The nanobody covers a mostly helical surface of a bacterial cytoplasmic protein, where a patch of nonpolar side chains and threonines lies beside a cluster of charged residues. Every structure and outcome here comes from computation, and none from measurement.

Target: MQTPNTEKSPVELAAQDLFDFAVDREDIKAVLAALHPNAQTPRHTLEYELAILKIISVGWSLAYFLEHSPHKAALAENFWDGVREFSQTVSTTSGLMTGQNIDYFQILKDRLNTYVGAMNEKTDATEPAAVIGPEFARTCGNADDVFTVMTGARLFIATIGSVKSYLEEVKLR

Starting nanobody: QVQLVESGGGLVQAGGSLRLSCAASGSIRYIIGMGWYRQAPGKQRELVAAIILYGEPHYADSVKGRFTLSRDNAKNTVYLQMNSLKPEDTAVYYCNVVTSGSYWGQGTQVTVSS

Co-folded model of the target and the binder:
């Protein structure tokens, strides 16, 4: 007698793919490989904040591209559940390896509020990347460094483009 | 599966320097933590230095100011620069890399003679 397999819905599979994309490092490596040598932000700081920005950009993209989709709530819930589990592992690992307590999910929520707040204060005529780039640079502590601004904007643009294409491919938009 | 390749151990006189490296390979989508532990004869394994995600390096008090942990994210490699070595730094040094699972190197011997 064949045992039943656990079935995942198309939404659950998509949320898993989007989570895997959100935590994948290859886009961050690519953006940093193109970084201008005169950039003032330390590479370590850029890597930390870009990793956070990518996760947030995927989450924001889901809300944005699925605004009128019946799949919006379920996909977002499953995506953020995956991020929460990942964040718990980060926090546990930090405690075990360094003895320091980090609430990584709270860090992500605080950054999400920062970026969304910046977006809400801009006019509808302003492109999201033009808001995100400067806010990324402010978060890095170098608001006036054009190379840091461009780096954040480039990751955001690449990320939202990839999410849009994916959602069209799997027909959830 | 993740594979770790450690190098750089050996014998050195007190006051000398060594550089350990640990390269991770395999199916790695993300790295949550990378670091070094050491175990001296008759003692428990102890943390030397670690990086969680892309944060600042964390060091055991006994090595602060003498050891520097760094990484090359393009190569998934972490380095431990050990300066001003003391006989009490003599131990087997183990690389630890945490992804979805936790992986350990085979260990590399560091011996500091007086």
């Amino acid at each position: 007698m064949q045992t039943p397999n656990t079935e995942k819905s198309p939404v659950e599979l998509a949320a898993q793919d989007l989570f895997d994309f959100a935590v994948d490092r290859e886009d961050i490596k690519a953006v940093l490989a193109a970084l201008h040598p005169n950039a003032q932000t330390p590479r370590h700081t850029l890597e930390y904040e870009l990793a956070i920005l990518k996760i947030i950009s995927v989450g924001w993209s889901l809300a944005y591209f699925l605004e009128h989709s019946p799949h919006k709530a379920a996909l977002a819930e499953n995506f953020w559940d995956g991020v929460r589990e990942f964040s718990q592992t980060v926090s546990t690992t930090s405690g075990l390896m360094t003895g320091q307590n980090i609430d990584y999910f709270q860090i992500l929520k605080d950054r999400l509020n920062t970026y969304v707040g910046a977006m809400n204060e801009k006019t509808d005529a302003t492109e999201p990347a033009a808001v995100i780039g400067p806010e990324f640079a402010r978060t890095c502590g170098n608001a006036d460094d054009v190379f840091t601004v461009m780096t954040g904007a480039r990751l955001f643009i690449a990320t939202i483009g990839s999410v849009k294409s994916y959602l069209e491919e799997v027909k959830l938009r | 599966q993740v594979q770790l390749v450690e190098s750089g151990g050996g014998l050195v006189q007190a006051g000398g320097s060594l550089r350990l490296s640990c390269a991770a390979s395999g199916s790695i989508r993300y790295i949550i933590g990378m670091g070094w532990y050491r175990q001296a004869p008759g003692k428990q394994r102890e943390l030397v230095a670690a990086i969680i995600l892309y944060g600042e390096p964390h060091y055991a008090d006994s090595v602060k100011g003498r050891f520097t942990l760094s990484r090359d994210n393009a190569k998934n490699t972490v380095y431990l620069q050990m300066n001003s070595l003391k006989p009490e730094d003599t131990a087997v040094y183990y690389c630890n890399v945490v992804t979805s699972g936790s992986y350990w190197g085979q260990g590399t011997q560091v011996t500091v003679s007086s």

Numbering is sequential along each chain rather than by an antibody scheme. All substitutions are in the nanobody, and each is made on the current lead, the best design so far.

We begin with G55D, at a CDR2 glycine that only grazes target His44 and Tyr48. The design scores level with the start and is not kept. Asp55 finds no steady partner, so its charge seems to add nothing.

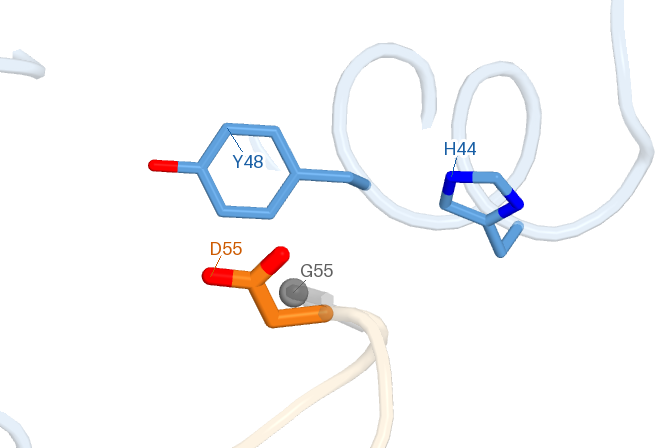
G55D near target His44 and Tyr48, with the old residue gray, the new one orange and the target's residues blue. In every panel, a dashed line is a polar contact in that particular model; a bond that most other predictions lack is treated as absent in the text.

Y54F removes the hydroxyl from a CDR2 tyrosine that hydrogen-bonds to target Arg25 and lies against it, Glu47, Tyr48 and Ala51. The modelled interaction is essentially unchanged, and tyrosine stays. Phe54 keeps the packing without the hydrogen bond, which suggests that bond is worth little.

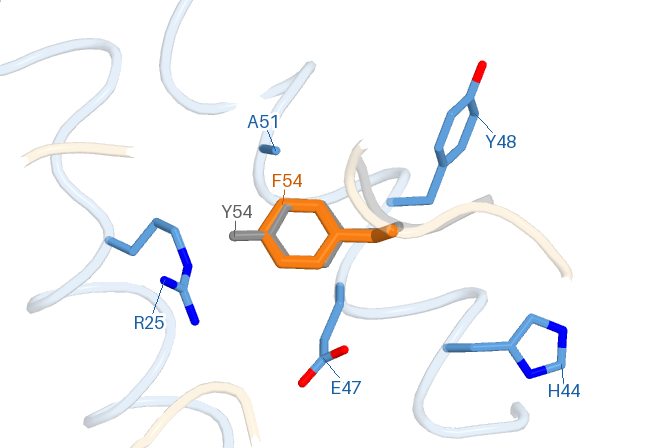
Y54F among target Arg25, His44, Glu47, Tyr48 and Ala51.

In CDR1, I31R replaces an isoleucine that brushes target Arg25. This design is predicted to bind more weakly. It cannot be placed reliably on the target, so repulsion between the two arginines is only a guess.

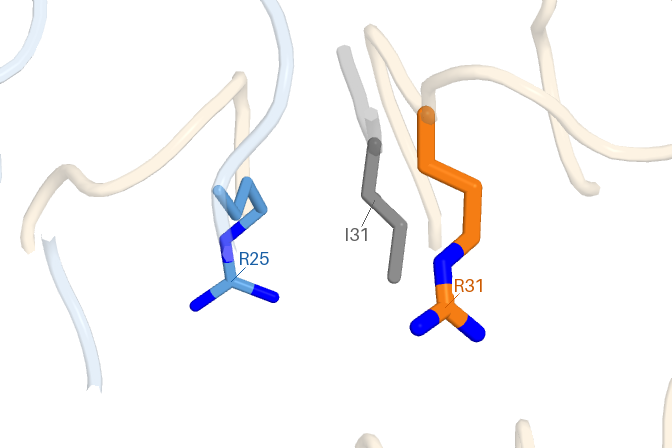
I31R beside target Arg25.

R29S shortens the CDR1 arginine that forms a salt bridge with target Asp20. It makes no real difference to the prediction, and arginine stays. Ser29 only skims target Val23, Asp24 and Arg25, while the nanobody's Tyr37 picks up target Met97. The salt bridge looks dispensable, as exposed ones often are.

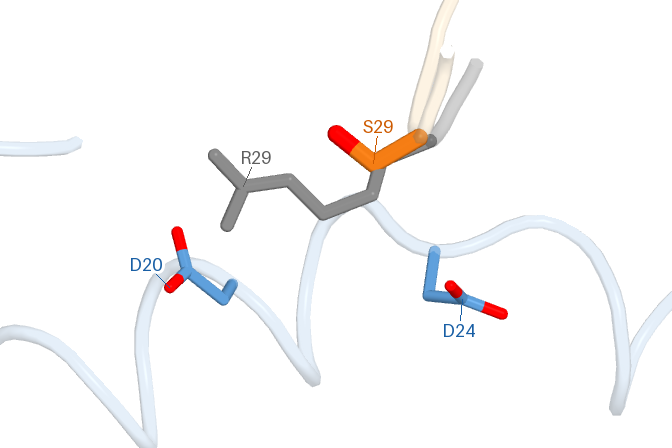
R29S with target Asp20 and Asp24.

G33W puts a tryptophan in place of a CDR1 glycine in slight contact with target Met97. It scores far below the current lead. No dependable binding arrangement emerges, probably because the indole has no room between the loop and the target helix.

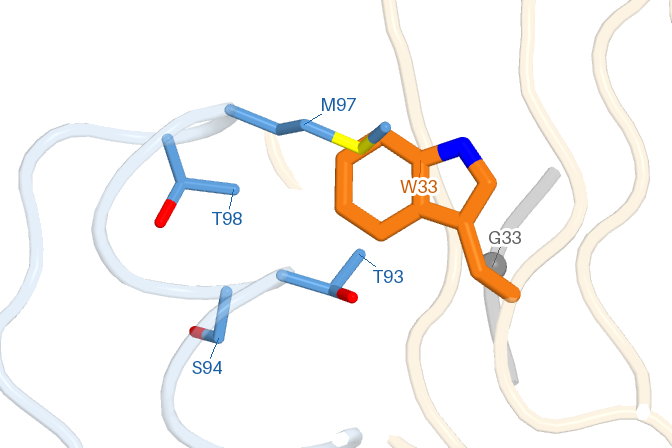
G33W facing target Thr93, Ser94, Met97 and Thr98.

Y30G removes the CDR1 ring that rests on target Val23 and Phe86. The modelled interaction gets much weaker. The nanobody's position becomes uncertain, plausibly because glycine both gives up nonpolar packing and loosens the loop.

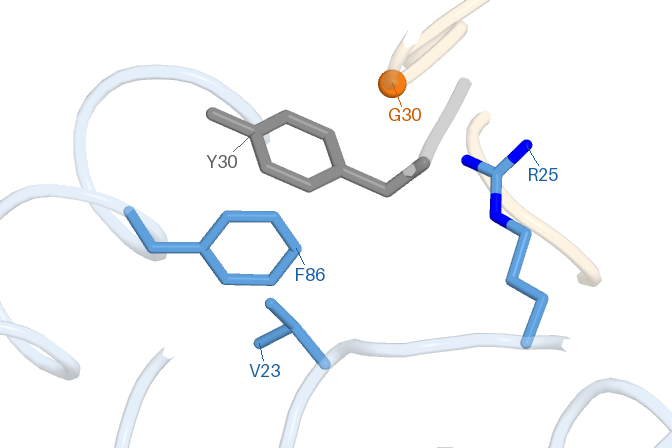
Y30G near target Val23, Arg25 and Phe86.

I52Q changes the CDR2 isoleucine seated against target Thr93, Ser94, Met97 and Thr98. Predicted binding weakens. There is no reliable geometry to inspect, but an amide here would likely shed water without gaining hydrogen bonds in return.

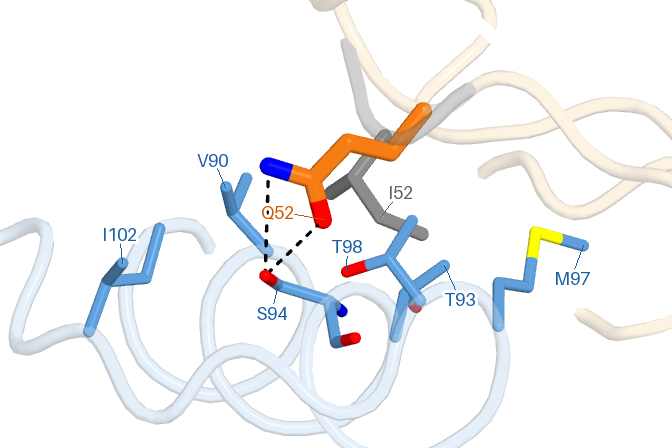
I52Q with target Thr93, Ser94, Met97, Thr98 and their neighbors.

Next door, L53M replaces a leucine that contacts target Val90 and Tyr104. The design scores above the start and becomes the current lead. Met53 keeps both contacts and adds target Phe86, presumably because its longer, unbranched chain reaches further into the patch. Elsewhere, the nanobody's Arg29 now leans on target Asp24, and its His58 on target Gln100.

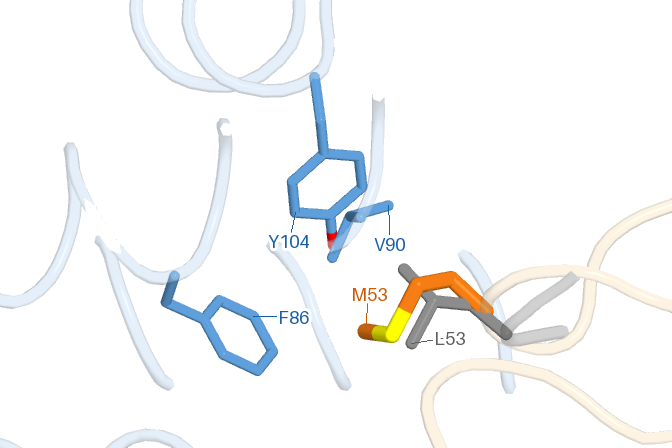
L53M among target Phe86, Val90 and Tyr104.

Y30S puts serine in place of the tyrosine on target Val23 and Phe86. It is predicted to bind much more weakly. Ser30 retains target Val23 but loses Phe86. The nanobody's Arg29 also shifts to target Asp20, giving up Asp24 and a backbone hydrogen bond with Arg25. Since serine and glycine both fare badly, the missing ring is the likely common cause.

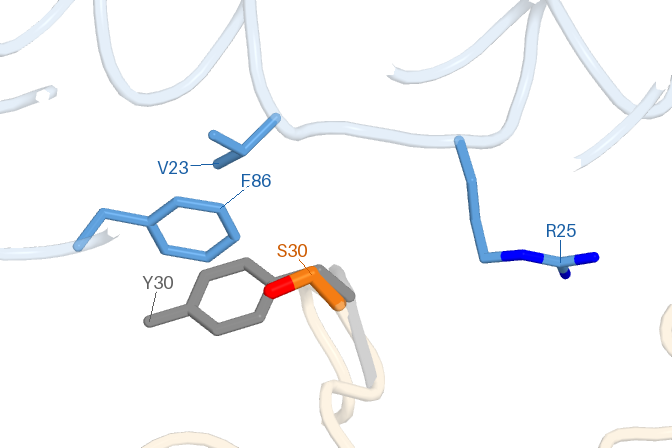
Y30S near target Val23, Arg25 and Phe86.

M53R exchanges the methionine lying against target Phe86, Val90 and Tyr104 for arginine. The result falls far below the current lead. The complex is poorly defined, and the likely trouble is a positive charge in a nonpolar site close to target Arg25.

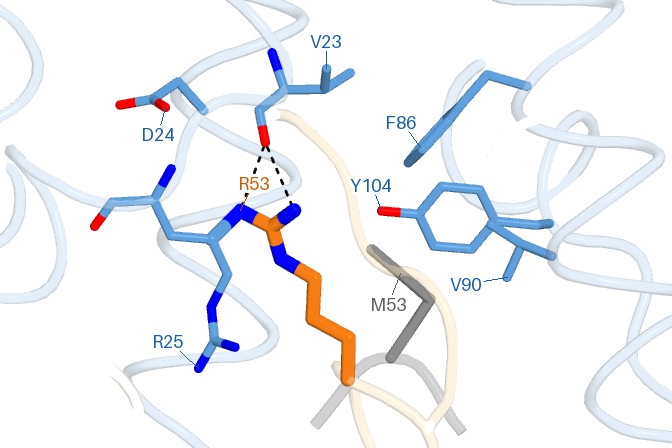
M53R with target Arg25, Phe86, Val90, Tyr104 and nearby residues.

G55V adds a side chain where the CDR2 glycine just reaches target Tyr48. Here the modelled interaction weakens sharply. Val55 does pack against that tyrosine, but the nanobody's Arg29 again trades target Asp24 and the Arg25 backbone for Asp20. Perhaps the loop needs a backbone shape open to glycine and aspartate but awkward for β-branched valine.

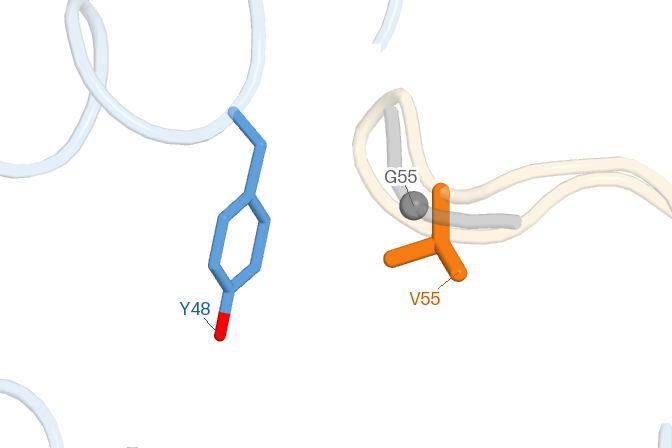
G55V beside target Tyr48.

I31V trims the CDR1 isoleucine, which in the current lead rests against target Arg25. The two designs score about the same, so isoleucine remains. Val31 makes only glancing contact, suggesting that this bit of packing contributes little.

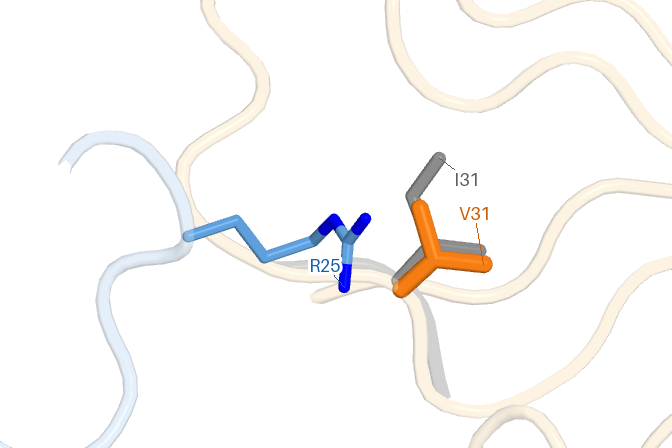
I31V beside target Arg25.

In CDR3, N96Y replaces an asparagine that now hardly meets target Met97. The modelled interaction gets stronger, and N96Y is carried forward with L53M. Tyr96 packs against that methionine, and the favorable pairing of an aromatic ring with a sulfur-containing side chain probably explains the gain.

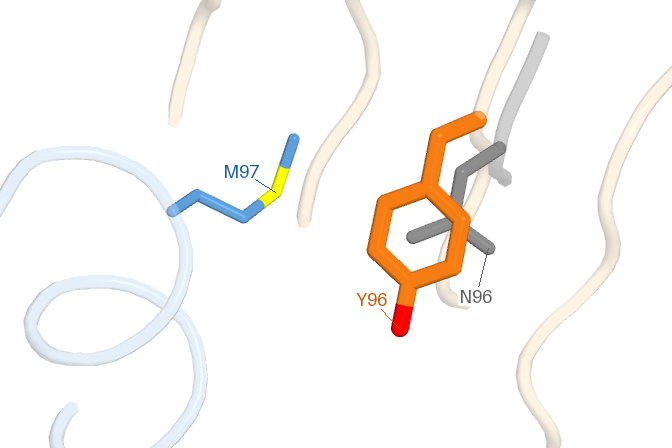
N96Y next to target Met97.

A50I enlarges the CDR2 alanine that also sits against target Met97. Predicted binding is far weaker. The nanobody has no well-defined placement, and the simplest reading is that alanine already fills the available space.

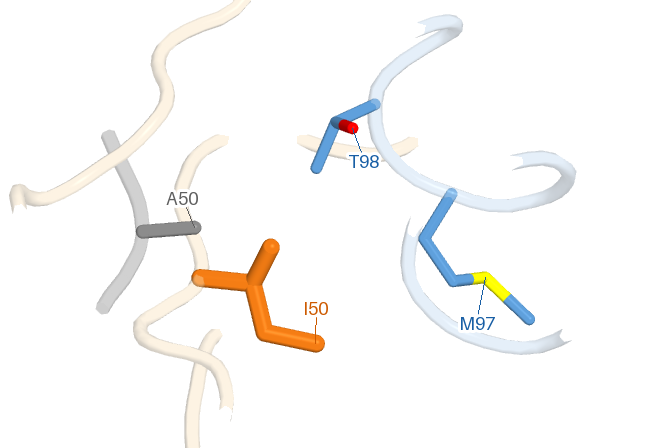
A50I facing target Met97 and Thr98.

Y54G strips away the CDR2 ring lying on target Arg25, Glu47 and Ala51. This design is predicted to bind more tightly and becomes the current lead. Gly54 only grazes target His44, Glu47 and Tyr48, but the nanobody's Met53 now reaches that tyrosine. The gain comes even though nanobody Glu56 loses its hydrogen bond to target His44, nanobody His58 leaves target Gln100, and nanobody Arg71 nears the like-charged target Arg25. Removing the ring, which phenylalanine preserved, may let the loop settle around Met53.

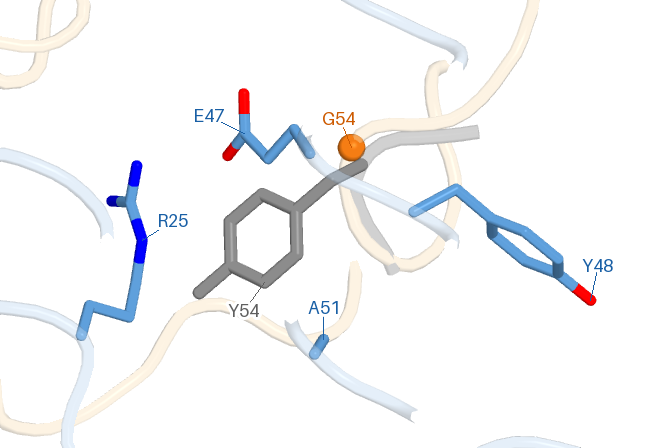
Y54G among target Arg25, Glu47, Tyr48 and Ala51.

M34R changes a CDR1 methionine in marginal contact with target Met97. It scores above the current lead and is kept. Arg34 only brushes target Glu47 and Met97, and the nanobody's Arg71 no longer sits close to target Arg25. A better charge balance is possible, but such light contacts do not really explain the gain.

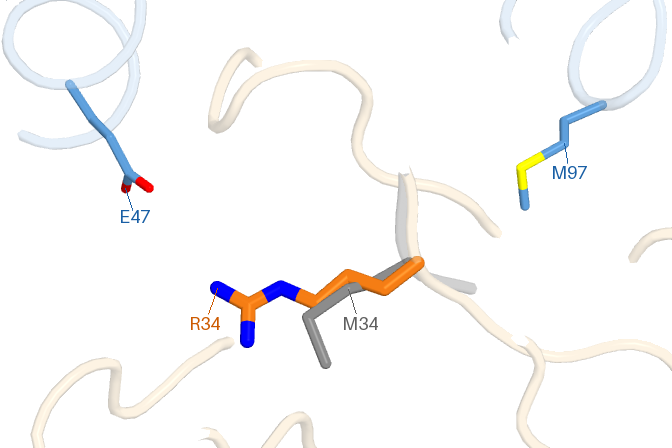
M34R with target Glu47 and Met97.

H58Y swaps the CDR2 histidine that packs against target Thr98 and hydrogen-bonds to its backbone. The modelled interaction holds steady, and histidine stays. Tyr58 makes both contacts too, so either polar ring seems to serve.

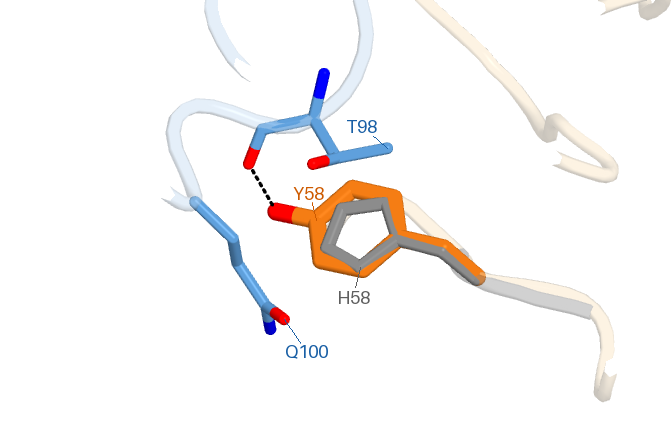
H58Y near target Thr98 and Gln100.

M53S shortens the methionine that now spans target Tyr48, Phe86, Val90 and Tyr104. The design scores far below the current lead. Ser53 hydrogen-bonds to target Arg25, apparently poor compensation for all the lost nonpolar packing.

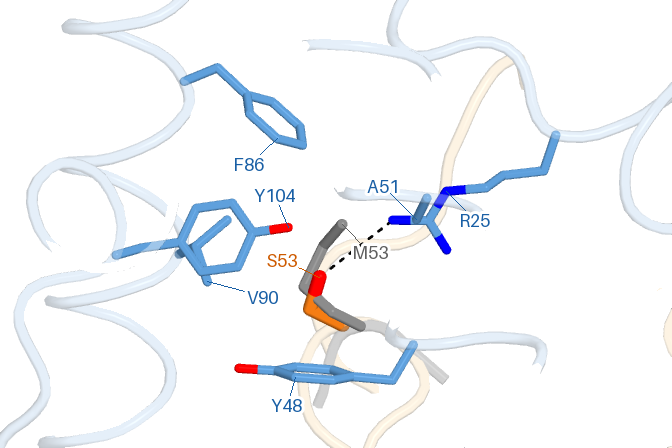
M53S among target Arg25, Tyr48, Ala51, Phe86, Val90 and Tyr104.

The best design overall is M34R/L53M/Y54G/N96Y, which has a confidently modelled interface and is predicted to bind far more tightly than the start.

Its sequence: QVQLVESGGGLVQAGGSLRLSCAASGSIRYIIGRGWYRQAPGKQRELVAAIIMGGEPHYADSVKGRFTLSRDNAKNTVYLQMNSLKPEDTAVYYCYVVTSGSYWGQGTQVTVSS

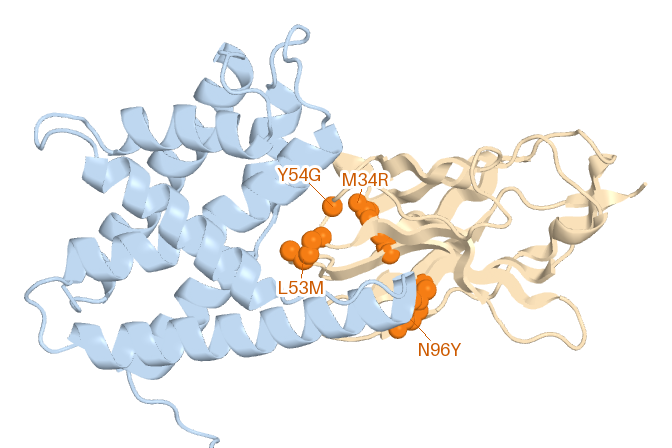
The whole final complex, with the target pale blue, the nanobody pale orange and the side chains that differ from the start as orange spheres.

Above all, the predictions favor well-fitted nonpolar packing around target Phe86 and Met97. At the first site they want an aromatic ring at nanobody position 30 and a long, flexible, uncharged side chain at 53, where methionine scores above leucine. At the second they favor the nanobody's hydrophobic Ile52, small Ala50 and aromatic Tyr96. Its Ile32, Leu47 and Val98 contact the same helix, and its framework Arg71 and Asn73 pair with target Glu47, though none of these was varied.

The predictions also favor glycine at nanobody position 54 and, for less clear reasons, arginine at 34. They are indifferent to serine at 29, valine at 31, aspartate at 55 and tyrosine at 58. The substitutions they disfavor are bulky residues at 33 or 50, valine at 55, arginine at 31 or 53, glutamine at 52, and small residues that surrender the packing at 30 or 53.